Sequence edits in a nanobody against ribonuclease VapC

The target is the bacterial ribonuclease VapC: MSWLLDTCILSELARSQPNPHVLGWISGLPNEALFVSVLTLGEIRKEVEKLSQGTRKERLRLWLEHDLVHWFEGRILPVDQGVANQWGELLAMLGRTVPAIDSLLAATALHHGLQLVTRDEKDFAFPGLVVFNPWSFS

The starting nanobody, numbered sequentially along its chain, is: EVQLVESGGGLVQPGGSLTLSCAASGFLVLFADMAWYRQAPGKKRELVAGIYSPDKTEYMDSVKGRFTISRDNAKNSVYLQMNSLRAEDTAVYYCAAEGVWEDDTIYWGQGTLVTVSS

Structure prediction before any mutation:
């Protein structure tokens, strides 16, 4: 069983005192089961670059560029042709306008047969997508 | 809550070796900068070794070549291998974690005593 992590999971784990349900859940899993989208790396970079100049910003840049990338080496999923095709099929099925990043994450999970991990379950009500919220894990 | 628990200290003769361990809970070591500090009686606490990103370590000059810091993300632990111990290495050794992600707060363990004496 393999998981696609949304940005909120990584943000939570990067806090000095992460939610214990989230921490407990991820600590019981092998690294090989965890995936992220390139889009998630971009969202984290955005938040890092919004910070005021200083030591904390530079530490988070290094952490993003070295530790996080190393942790997910081989498991950072691109928005390639396969994901884009899945995304087009998903959008065609939907009778509504949806946020592009959310639907691309959903398409990534669907294309690779992954469960999407997020706190925001309601934002990811897409056909065929399995969503897991570790804040509810016990 | 953040907890750091050191172990492995003790009495050792000059030239001997010890391995210090630091078990972390309440956060993932992967998401932190980790370090060992030491404090000898009557002296200020000083950085001994630090580890950040998988390839980057730093050491105080007097321990280079003798001490090795490492981490094990699966066990959520940090280690200090101390070789060729000298009397001047006698101190209480503290594990430290920096709150790189939210603030500059340093979290400290309770310390473990290392005594190097013949």

All structures and binding effects here are model predictions, so experiments might show something different.

Following V100Q+W101Y in the first round, the complex shows impaired predicted binding. In the starting design, these CDR3 residues both rest against target Leu60, and Trp101 also meets target Ala14 and Trp63. The variant has no reliable pose, though added polarity plausibly suits this greasy patch poorly. The starting design remains the parent, the best design so far and the one that receives the next edits.

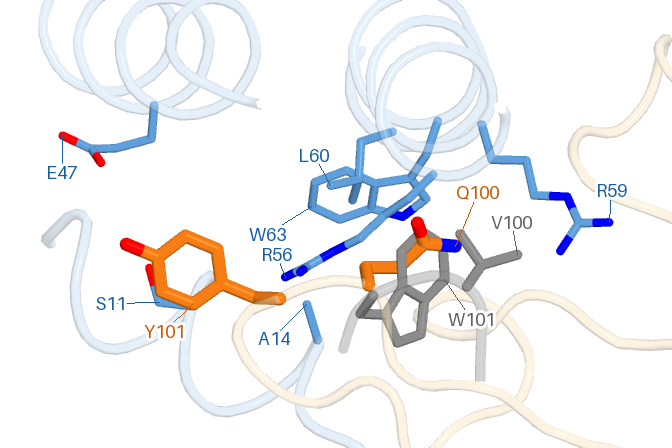
V100Q+W101Y, with old side chains gray, new ones orange and target residues, including Ala14, Leu60 and Trp63, blue. In every panel, a dashed line is a polar contact in that particular model; some don't hold up in repeat predictions, and the text doesn't count them.

My read on F31L+E102D is a predicted loss in affinity. The parent's Phe31, in CDR1, nestles among target Leu13, Ala14, Trp63 and Trp71, while Glu102, in CDR3, forms a salt bridge with target Arg15. Both replacements are smaller and may fall short of their partners, but the variant cannot be placed with confidence. Neither edit is kept.

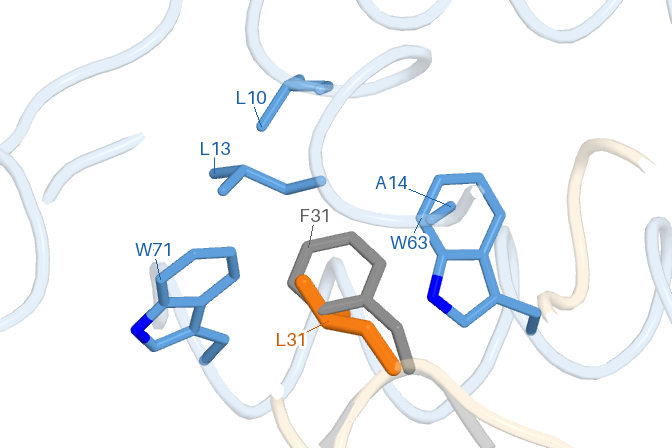
F31L among target Leu13, Ala14, Trp63 and Trp71.

After W101S+E102Q, the binder is expected to show a large loss in affinity relative to the parent. Serine offers little of the nonpolar surface that tryptophan lays on target Leu60 and Trp63, and glutamine has no charge to pair with target Arg15. Either could contribute, and no dependable pose emerges. The parent stays.

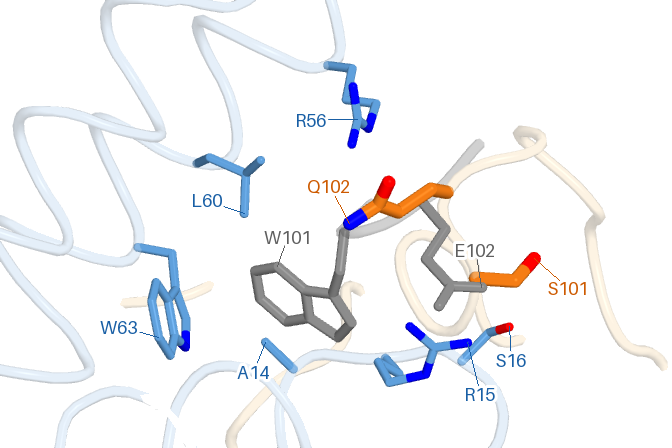
W101S+E102Q laid onto the parent's pose, beside target Arg15, Ser16, Leu60 and Trp63.

If L30Y+E98Y is introduced, binding is predicted to weaken. In the parent, Leu30 of CDR1 leans on target Trp71, and Glu98 of CDR3 pairs with target Arg59. The tyrosines add bulk and remove a charge, but the modelled complex is too uncertain to show which matters. The pair is dropped.

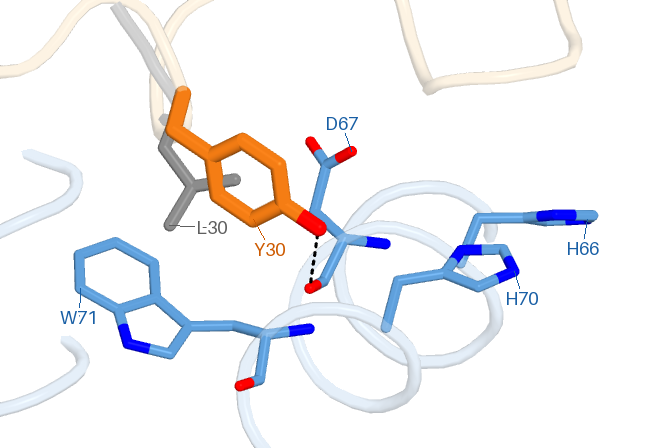
L30Y near target His66, Asp67, His70 and Trp71.

In mutant D33N+D104P, predicted binding is roughly preserved. Asp33 in CDR1 and Asp104 in CDR3 each form a salt bridge with target Arg59, whereas Asn33 only grazes it and Pro104 makes no lasting contact. These bridges appear dispensable, although a new backbone hydrogen bond between binder Val100 and target Ala14 may compensate. The parent is unchanged.

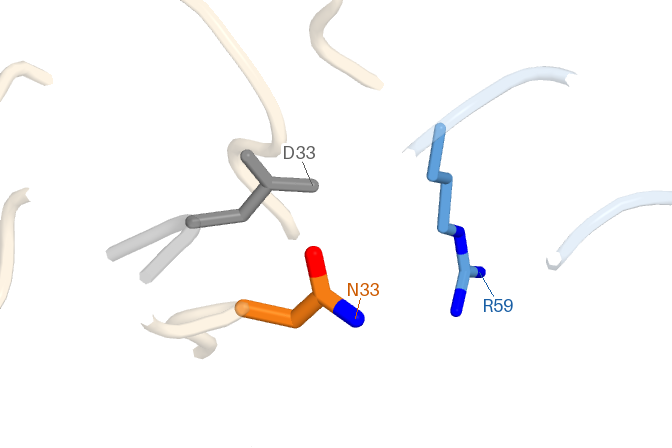
D33N beside target Arg59.

Following L30M+F31V, the complex shows severely impaired computed binding. Both original CDR1 residues touch target Trp71, and Phe31 also reaches target Leu13, Ala14 and Trp63. Small, branched valine probably cannot fill the ring's space, but without a trustworthy pose or a separate test of methionine, the blame cannot be divided. Both edits are discarded.

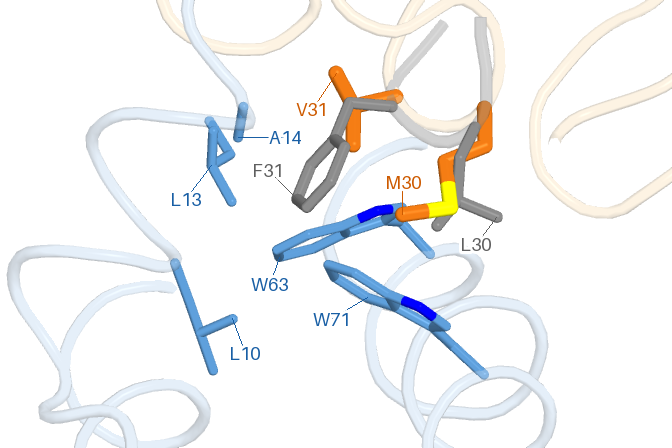
L30M+F31V with target Leu13, Ala14, Trp63 and Trp71.

For G26N+W101E, the prediction reads as a large loss in affinity. Gly26 in CDR1 only brushes the target around Ser16 to Pro18 and Leu23, whereas Trp101 lies on a hydrophobic patch. Burying a carboxylate there would likely be costly, though the variant settles into no clear pose and the asparagine may also play a part. The parent carries on.

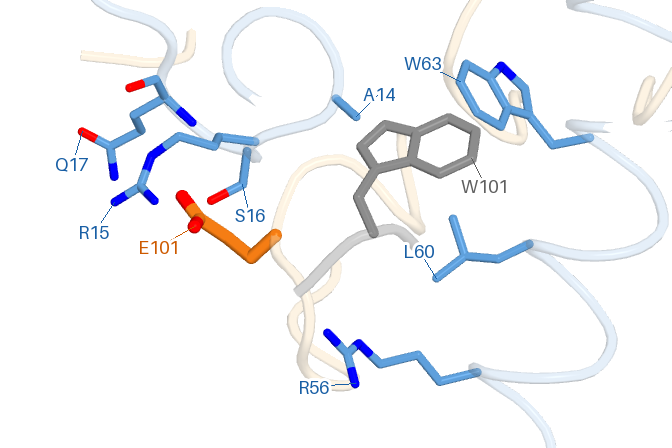
W101E laid onto the parent's pose, near target Ala14, Arg56, Leu60 and Trp63.

After W101Q+Y107Q, modelled affinity falls far below the parent's. CDR3 gives up two aromatic rings, one against target Ala14, Leu60 and Trp63 and the other against target Ser16. Flexible, polar glutamines presumably replace that packing poorly, although their own contacts are uncertain. Neither goes forward.

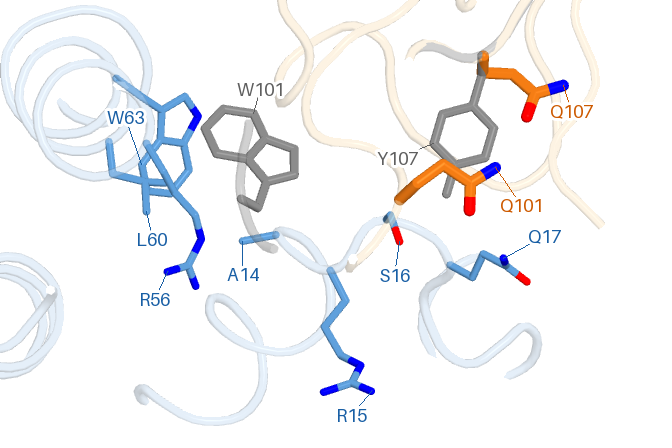
W101Q+Y107Q laid onto the parent's pose, with target Ala14, Ser16, Leu60 and Trp63.

If L30F+E102R is introduced, binding is expected to weaken sharply. Arginine puts a positive charge where binder Glu102 pairs with target Arg15, and phenylalanine enlarges the side chain next to target Trp71. Repulsion and crowding are both plausible, with no firm pose to support either. The starting design is still the parent.

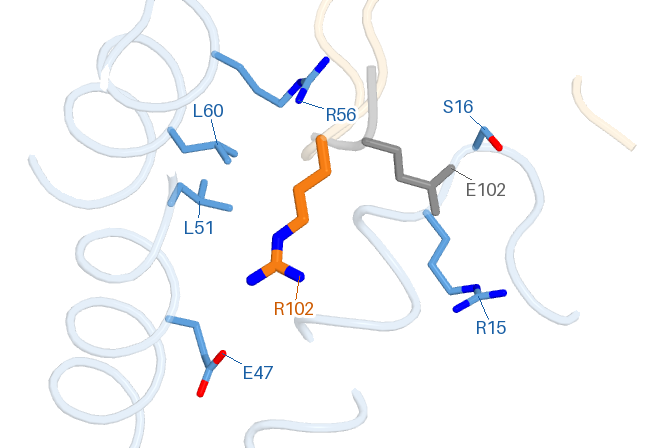
E102R with target Arg15, Ser16, Glu47 and Arg56.

In mutant P54E+D55V, predicted binding is greatly enhanced. These CDR2 positions face a target helix. Glu54 keeps proline's contacts with target His66 and His70, adds a hydrogen bond to that His70, and bonds through its backbone to target Asp67, despite their like charges. Unlike proline, it has a backbone NH to donate. Val55 covers target Leu62 and His66, where Asp55 has no stable contact.

Elsewhere, binder Glu58 gains a salt bridge with target Arg59 and binder Ser53 meets target Leu62, while binder Glu102 lets go of target Ser16. The new hydrogen bonds and nonpolar packing may both help, and this variant becomes the parent.

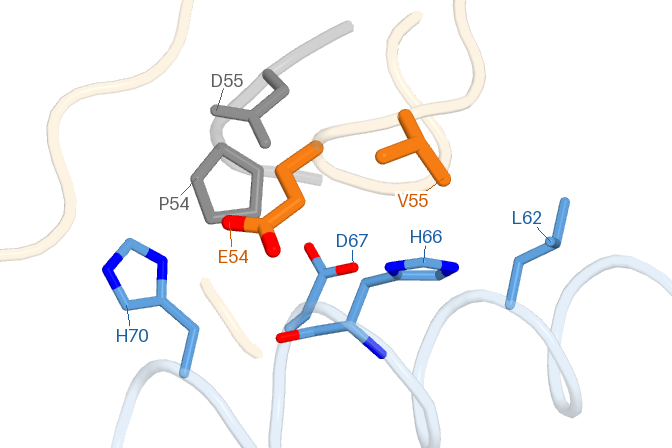
P54E+D55V against target Leu62, His66, Asp67 and His70.

Following K56L+E98A, the complex shows improved predicted binding. Lys56 in CDR2 touches target Leu62, and leucine extends that contact to target Arg59, perhaps helped by removing a positive charge near the arginine. Binder Glu98 no longer holds a steady contact in this parent, and alanine merely skims target Ser16. Binder Val2 also picks up target Gln17. Both edits carry forward.

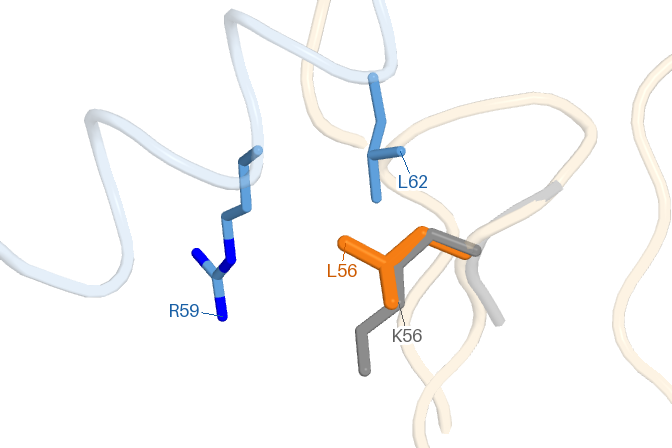
K56L beside target Arg59 and Leu62.

My read on Y52E+L56W is a loss in computed affinity. In CDR2, Glu52 stays against target Arg59, as tyrosine does, and adds a salt bridge. Trp56 keeps leucine's partners and spreads onto target Thr55 and Glu58. Binder Ser53 loses its contact with target Leu62, but the contacts otherwise look richer and do not readily explain the result. The parent is retained.

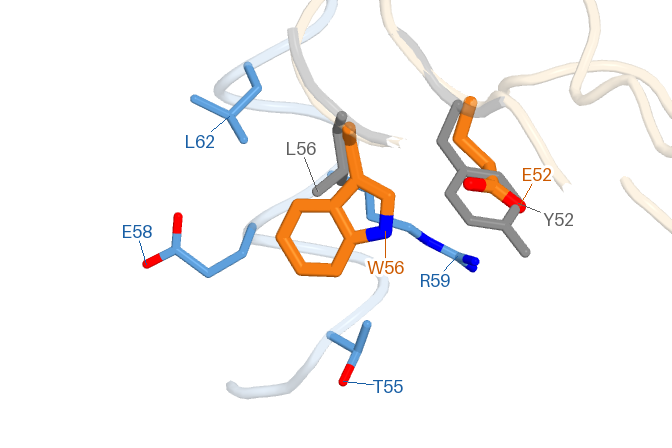
Y52E+L56W with target Thr55, Glu58, Arg59 and Leu62.

After L30T+D103S, the binder is expected to show about the same affinity as the parent. Thr30 keeps leucine's backbone hydrogen bond to target Trp63 and its contact with target Trp71, giving up only target Asp67. In CDR3, Ser103 lightly touches target Arg56, where aspartate has no regular partner. A smaller side chain seems acceptable at binder position 30, but the edits are not adopted.

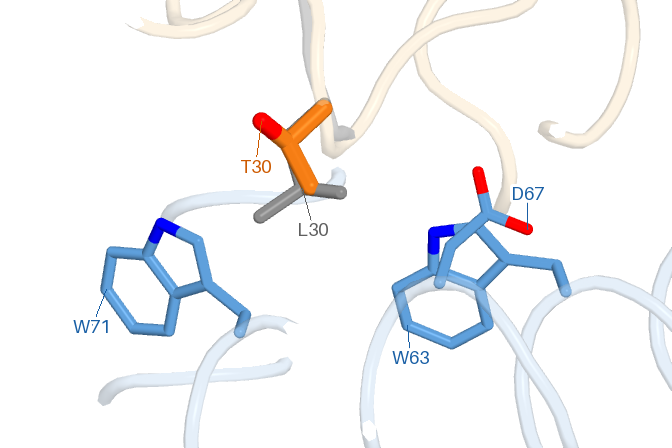
L30T near target Trp63, Asp67 and Trp71.

If E54I+G99H is introduced, modelled binding weakens. Ile54 removes the like charge near target Asp67 but also the hydrogen bond to target His70. In CDR3, His99 presses on target Arg15 and Ser16 in place of glycine's backbone hydrogen bond to that serine. Although binder Asp33 gains a salt bridge with target Arg59, binder Phe31 loses target Leu10 and Leu68, and binder Val2 loses target Gln17, suggesting a shift in how the nanobody sits. The parent stands.

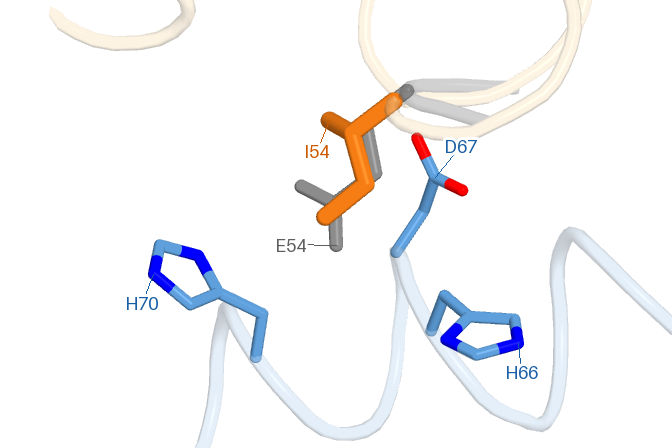
E54I beside target His66, Asp67 and His70.

In mutant D103P+Y107H, predicted binding is enhanced. Pro103 rests on target Arg56, giving an idle CDR3 position a partner. His107 stays against target Ser16 and swaps tyrosine's hydrogen bond to target Gln17 for one to the serine's backbone. Binder Glu102 and Thr105 add contacts with the same serine, and binder Trp101 reaches target Ser11. Proline may steady a loop shape that fits more closely, though its effect is not isolated. This variant becomes the parent.

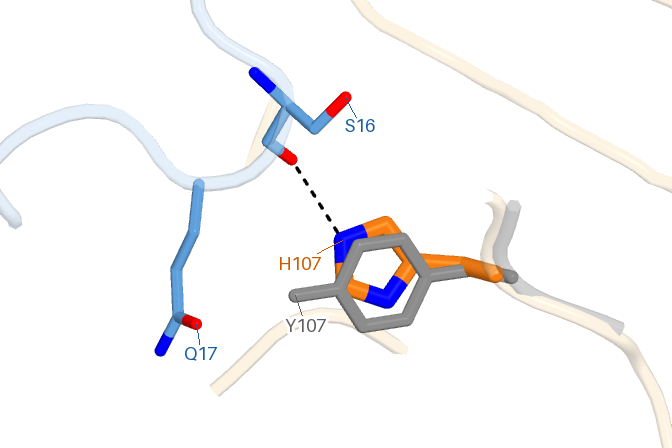
Y107H beside target Ser16 and Gln17.

Following W101L+E102D, the complex shows essentially unchanged predicted binding. Leu101 retains target Ser11, Ala14 and Leu60 while losing tryptophan's contacts with target Glu47, Val48 and Arg56. Asp102 stays against target Arg15 and Ser16 without the salt bridge. In this parent, at least, a smaller hydrophobic residue and a shorter acid seem to suffice. The edits are not kept.

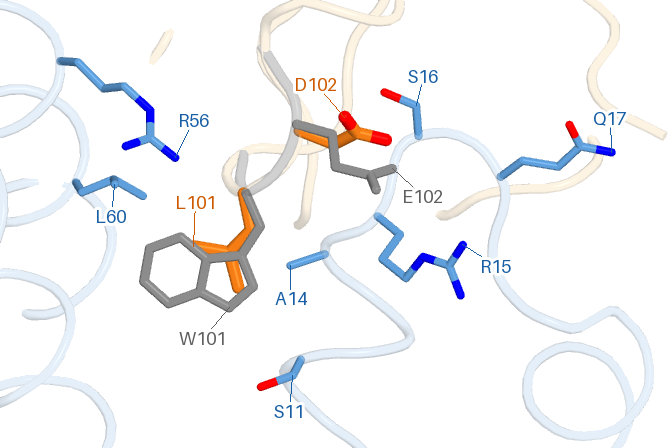
W101L+E102D with target Ser11, Ala14, Arg15, Ser16 and Leu60.

The best design overall carries P54E+D55V+K56L+E98A+D103P+Y107H and is predicted to bind far better than the start: EVQLVESGGGLVQPGGSLTLSCAASGFLVLFADMAWYRQAPGKKRELVAGIYSEVLTEYMDSVKGRFTISRDNAKNSVYLQMNSLRAEDTAVYYCAAAGVWEPDTIHWGQGTLVTVSS

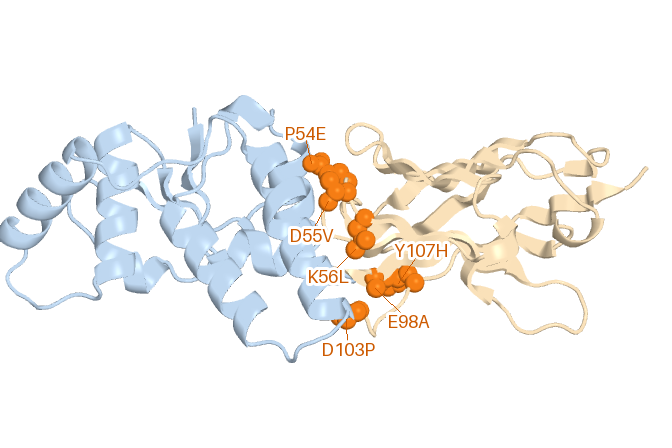
The final complex, with the target pale blue, the binder pale orange and side chains that differ from the start as orange spheres.

Against VapC, the predictions favor a hydrophobic center, with binder Phe31 among target Leu10, Leu13, Trp63, Leu68 and Trp71, and binder Val100 and Trp101 over target Ala14 and Leu60. Leucine can serve at position 101 in the final background. Along the target helix from Arg59 to His70, they favor a CDR2 with a hydrogen-bonding residue such as glutamate at 54, medium-sized nonpolar side chains at 55 and 56, and tyrosine retained at 52. In CDR3, they favor glycine at 99, an acid at 102 and histidine at 107 around the target's Arg15 and Ser16 loop, with proline at 103 against target Arg56.

The binder changes to avoid, all inferred from paired edits, are polar or charged residues at 101, smaller ones at 31, a positive charge at 102, and possibly bulky rings at 30, 56 and 99. Extra salt bridges to target Arg59 earn little in these predictions, which lean toward well-fitted nonpolar contacts supported by backbone hydrogen bonds.